Replacing side chains on a minibinder against a Micromonospora ATPase

The target, an ATPase from Micromonospora or possibly one domain of it: MGFPDRIERTVRIARPVDDVWAAITSAEGLGTWFGQRAEVDLRVGGIATVAWDSGERSQLRIERLEPKTIFGYTWPVHGLPADDPRRTYVEFTLNPDGDGTSLTVVETGFAQLGPDEHDVAFAGNTRGWASELDELVAYLHD

The starting design, a 78-residue minibinder: MEDFIEEAFERLSSPELYDLVEEIAKRMSEEDLERLYEKLEYYEEVREELSFPETYLIFFMKRYIERGLRRIRRRKKR

Modelled complex:
Amino acid sequence: MGFPDRIERTVRIARPVDDVWAAITSAEGLGTWFGQRAEVDLRVGGIATVAWDSGERSQLRIERLEPKTIFGYTWPVHGLPADDPRRTYVEFTLNPDGDGTSLTVVETGFAQLGPDEHDVAFAGNTRGWASELDELVAYLHD
Amino acid sequence: MEDFIEEAFERLSSPELYDLVEEIAKRMSEEDLERLYEKLEYYEEVREELSFPETYLIFFMKRYIERGLRRIRRRKKR
């Protein structure tokens, strides 16, 4: 049995799928609930750039895009040098759930990290997704 | 404030640290959040090299400080 390689978290959002989709794929949404500014080229192979006031930036390479259902991208691991090629894969899946939406985020690829990075990044990103999904819910109910 | 940063760095691999950081940031005043952020930037400036855990923790703390400041400032707007 190896180190954990998969983060998974599901939340129910009392908003239609279309609203949730727009929030997770638009520059406005990603630049509000996730980062502080964003630019999005919403296509497979496109780049979404997300920036924080700290000066941190992340380039999300869009790997999977099934409108209103799946949004998947790779991105760098926070804390690694800017030129480090290692990336994890994040996938959002949306399913209608009555008048709302069941949203699941999965992140995989932490097995690429060495022992000095893995536990920190896995624990930190696990808590991070809990907090970021709370922000997404707040954004959508605003 | 300096003791909090040093204590956090002593616990870098603890999963419970990240829950604690978020909870503390939610309870801090705008002034205290601004001071903590400035201390984190100073810590980065004077260190020749940061380990991966230190770099990750600083990013994590800054994210929650920025979020806390935005929440406070929104409540102050008309």

The site combines a helical stretch of the target, running from D119 through R127 to E135, with neighboring strands and loops that carry W52, S54 and H78. Binder helix 2 lies near target R127, while binder helix 4 extends across the site.

Structures and effects alike are computed, by comparing predicted complexes, and nothing here is measured. Each candidate is made from the best design so far, called the reference, and judged against it.

The first candidate, E66D in helix 4, is predicted to be neutral. The glutamate hydrogen bonds to the backbone of target S54, whereas the shorter aspartate bonds to target Q36 and sits near the like charge of target D53. The exchange brings no net gain, and the starting design remains the reference.

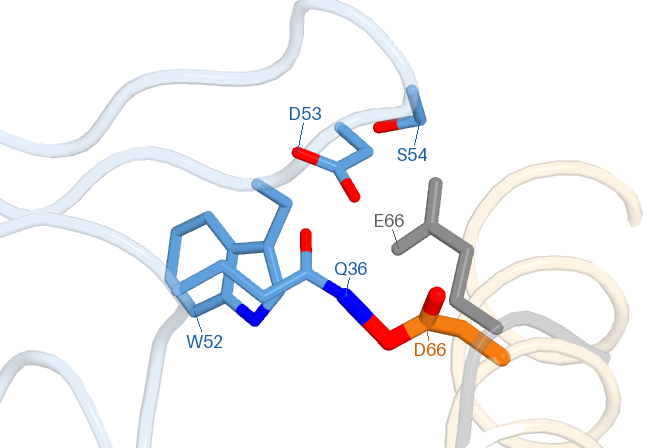
E66D near target Q36, D53 and S54, with the old side chain gray, the new one orange and target residues blue. In every panel, a dashed line is a polar contact in that particular model; the discussion ignores those that don't recur across predictions.

Y56K, also in helix 4, is predicted to impair binding. The tyrosine rests against target H78, V120, A121 and G124 and hydrogen bonds to N125, including its backbone. Lysine retains H78, V120 and a bond to N125 but loses the rest, and binder R70 leaves target Q36. A flexible, charged chain probably fills this space less well than a broad ring.

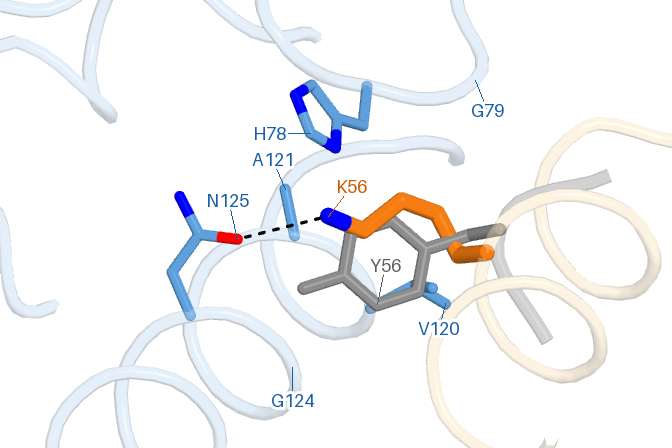
Y56K among target H78, V120, A121, G124 and N125.

R63I ranks about level with the reference and is not kept. Both side chains lean on target W52 from helix 4, but only arginine forms a salt bridge with target E132. Either that bridge contributes little, or a more hydrophobic contact with the tryptophan compensates for it.

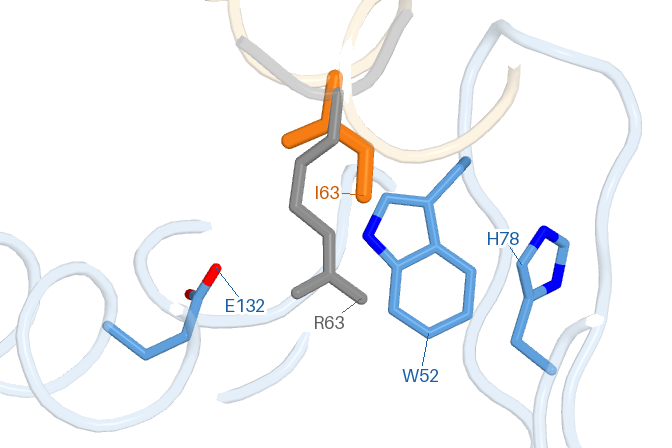
R63I beside target W52, H78 and E132.

S14I, in helix 2, is predicted to be beneficial. The serine has no lasting contact with the target, while isoleucine reaches target D119 and V120, and binder Y18 gains a hydrogen bond to the V120 backbone. Added nonpolar burial plausibly outweighs what is lost elsewhere: the bonds from binder E22 and Y64 to target S131, and the contact of binder R70 with target Q36. This candidate becomes the reference.

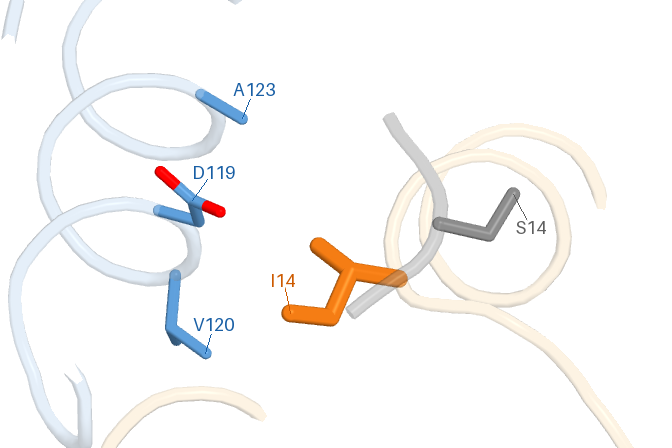
S14I next to target D119, V120 and A123.

Y56M is computed to be unfavorable. Methionine preserves contact with target H78, V120 and A121 but gives up G124 and all hydrogen bonding to N125, and binder F60 loses touch with target R127. Lysine and methionine both miss G124 and the N125 backbone, suggesting that the position needs tyrosine's ring and hydroxyl together.

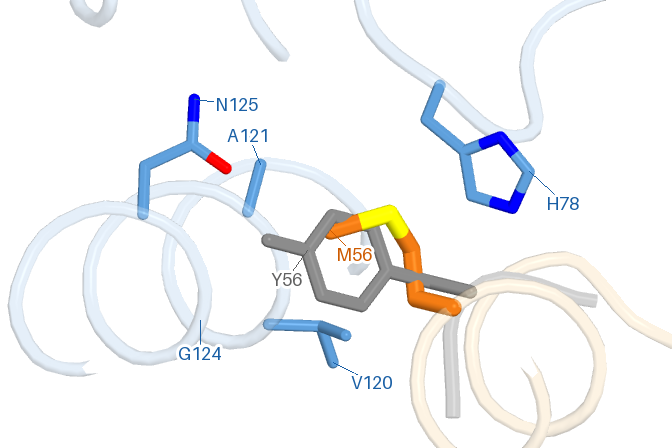
Y56M with target H78, V120, A121, G124 and N125.

The helix 2 replacement E22K ranks far worse. The glutamate forms a salt bridge with target R127, and lysine would put a positive charge beside that arginine. Repulsion is a likely cause, although the candidate cannot be placed reliably on the target, so its contacts are unknown.

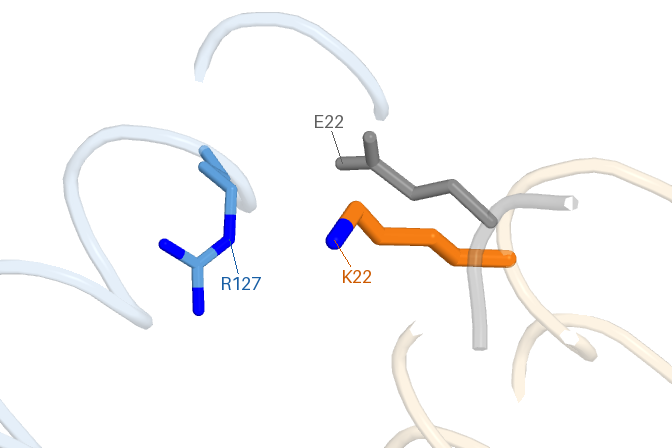
E22K and target R127.

E22Q is predicted to destabilize the complex, though less severely. Glutamine is about the size of glutamate and still hydrogen bonds to target R127, but it cannot form a salt bridge. The series from negative to uncharged to positive points to the charge itself as what matters, and E22 stays.

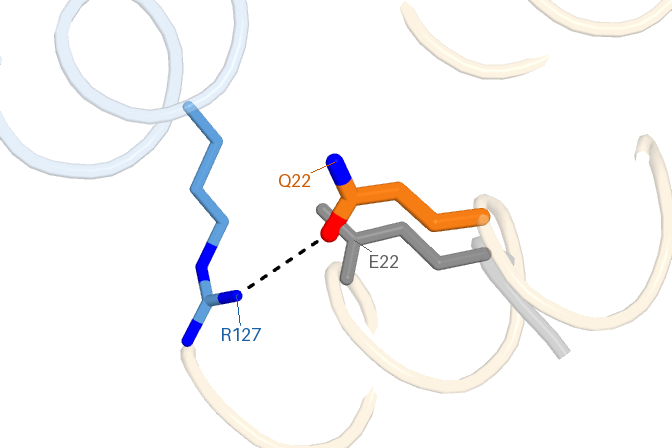
E22Q facing target R127.

R70P, in helix 4, is predicted to be strongly deleterious. The arginine only grazes target T32, Q36 and E135, so losing those contacts seems too little to explain the result. The candidate has no dependable modelled position on the target. Proline lacks the backbone NH that a helix uses for hydrogen bonding, and it may distort the helix that carries most of the interface.

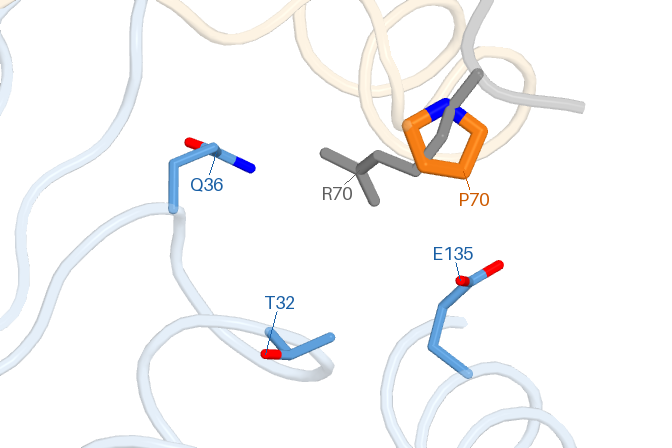
R70P near target T32, Q36 and E135, with the variant laid onto the pose of the earlier design.

F52L and R67Q together, both in helix 4, are computed to be highly unfavorable. In the reference, binder F52 nestles among target V77, G79, L80, E117, V120 and A121. Binder R67 hydrogen bonds to target S131, pairs with E132 and lies against E135. The candidate's placement is too uncertain to read new contacts. Leucine may underfill the ring's space, but the pair does not show which replacement is responsible.

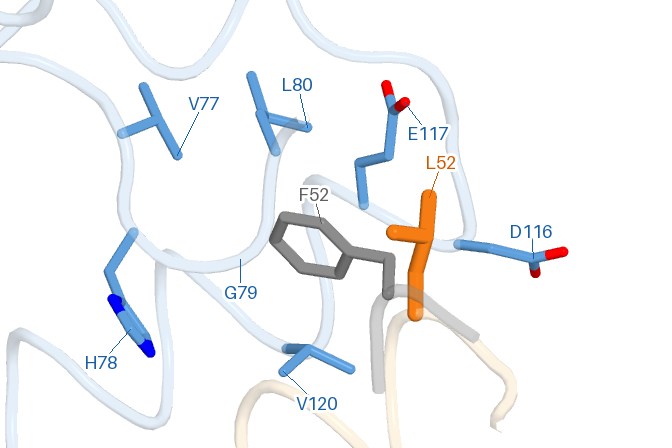
F52L amid target V77, G79, L80, E117 and V120.

P15S, in helix 2, is predicted to leave binding essentially unchanged. Proline and serine each only brush target R127, so the small hydroxyl side chain finds no new partner. The reference still differs from the start by S14I alone.

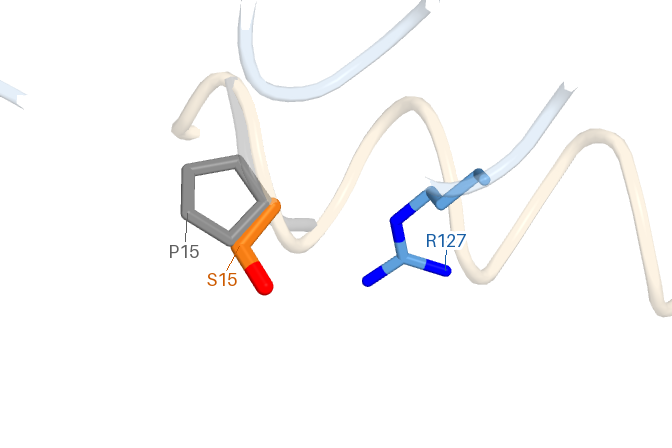
P15S near target R127.

K62R ranks worse, despite conserving the charge. Both residues contact target S54 from helix 4, but with arginine present, binder E66 loses its hydrogen bond to the S54 backbone. The bulkier guanidinium group may disturb this corner. The lost bond is an incomplete explanation, since E66D also gives it up, with a neutral result.

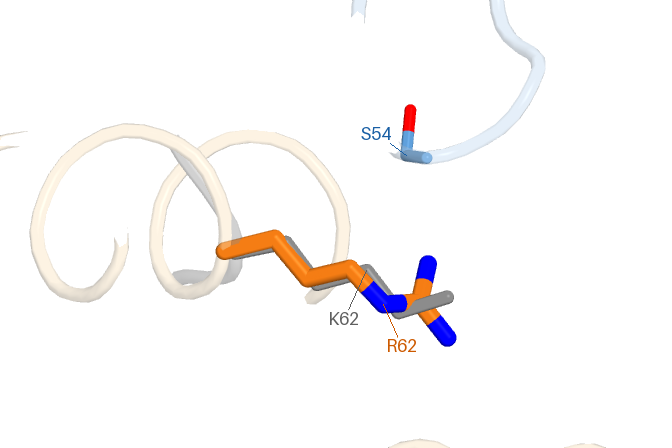
K62R against target S54.

R67I is predicted to stabilize the complex. Isoleucine abandons the arginine's hydrogen bond to target S131 and salt bridge to E132, keeping only the contact with E135. The contacts do not explain the gain, though a compact nonpolar side chain may be easier to bury than a long, charged one. The result shows that arginine is dispensable here, and R67I joins S14I in the reference.

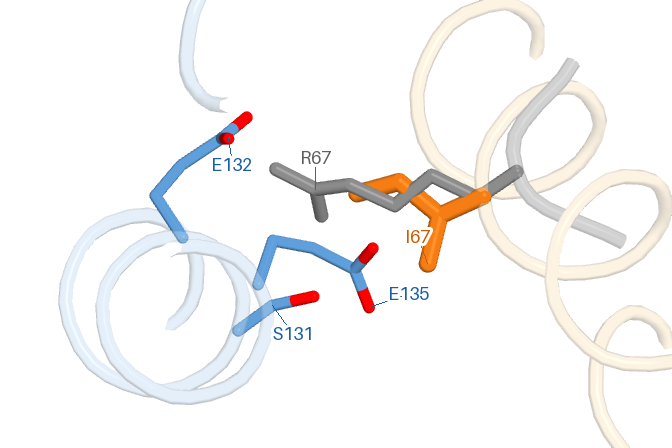
R67I alongside target S131, E132 and E135.

F60Y, in helix 4, is predicted to be deleterious. Either ring lies against target G124 and R127, so the contacts offer no clear reason. The added hydroxyl gains no hydrogen bond to the target and may be crowded or cut off from water. Phenylalanine is retained.

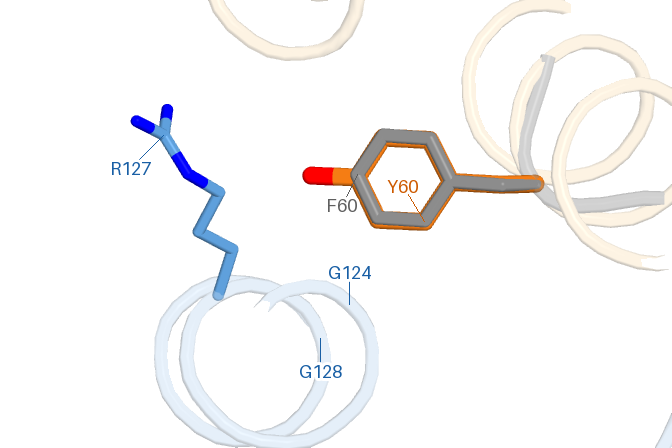
F60Y over target G124, R127 and G128.

The pair Y18F and R70K is computed to be neutral and is set aside. In helix 2, phenylalanine loses the tyrosine's hydrogen bond to the backbone of target V120 but touches that residue and still covers A123, G124 and R127. In the current reference, binder R70 bonds to the backbone of target T32 and forms a salt bridge with E135, and lysine reproduces both interactions.

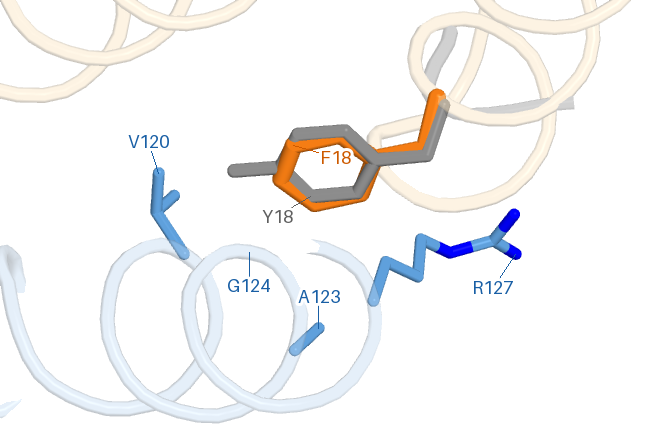
Y18F with target V120, A123, G124 and R127.

P53E, in helix 4, ranks about the same as the reference and is not adopted. Glutamate contacts target V120 just as proline does. That such different side chains serve equally suggests a permissive position.

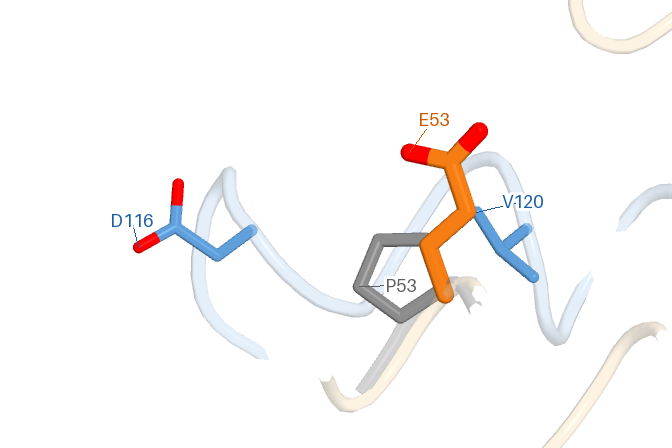
P53E near target D116 and V120.

P15N combined with E44R is predicted to improve binding. Asparagine hydrogen bonds to target R127, which proline and serine only skim, and binder Y64 regains its bond to target S131. Position 44, in helix 3, has no persistent target contact before or after, although its charge reversal could act at a distance on this acidic target or within the binder. Neither replacement is tested alone, so the credit cannot be divided. Both enter the reference.

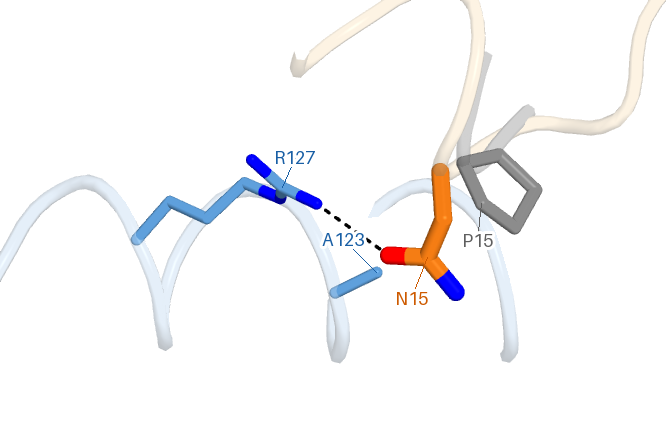
P15N beside target A123 and R127.

Y18F with Y37F is predicted to be neutral, and the reference stands. Binder residue 18 again loses its bond to the backbone of target V120 while keeping A123, G124 and R127. In helix 3, residue 37 trades a hydrogen bond to the backbone of target S54 for simple contact, and binder F52 gains contact with target H78. Neither hydroxyl appears essential, though opposing effects could cancel.

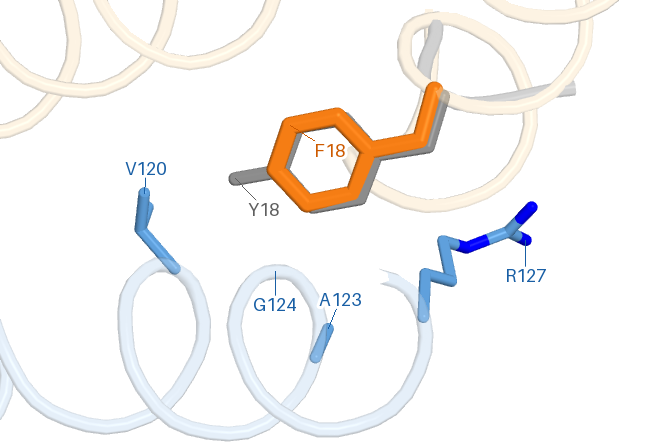
Y18F against target V120, A123, G124 and R127.

The best design overall carries S14I, P15N, E44R and R67I. It ranks far better than the start, and its interface is predicted with confidence.

Its sequence is: MEDFIEEAFERLSINELYDLVEEIAKRMSEEDLERLYEKLEYYREVREELSFPETYLIFFMKRYIEIGLRRIRRRKKR

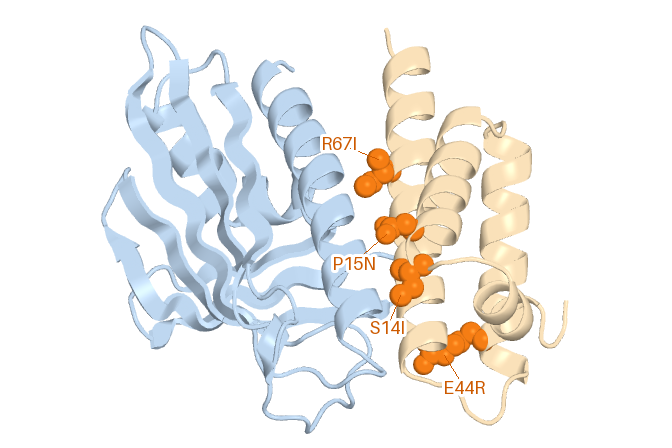
The final complex, with the target pale blue, the binder pale orange and the side chains that differ from the start as orange spheres.

The predictions favor an aromatic center on binder helix 4. Y56 has the clearest support, with its ring between target H78 and V120 and its hydroxyl bonded to N125. Position 60 prefers phenylalanine to tyrosine against target G124 and R127. F52 is best left in place, though the evidence comes from a paired replacement. Around this center, the predictions favor isoleucine at binder 14, against target D119 and V120, and at binder 67, against target E135.

On helix 2, they favor surrounding target R127 with complementary groups: a negative charge at binder 22, alongside the untested D19, and a ring at 18, apparently with or without a hydroxyl. Asparagine at 15 is supported only together with arginine at 44. At the far end of the modelled interface, binder R70, R71 and R74 pair with target E135, and binder R78 with target D142. Of these only position 70 is varied, and it appears to accept lysine. Binder positions 53, 63 and 66 tolerate the replacements tried.

The predictions argue against removing or reversing the charge at binder 22, putting a flexible chain in place of Y56, adding a hydroxyl at 60, enlarging K62 to arginine, or introducing proline at 70.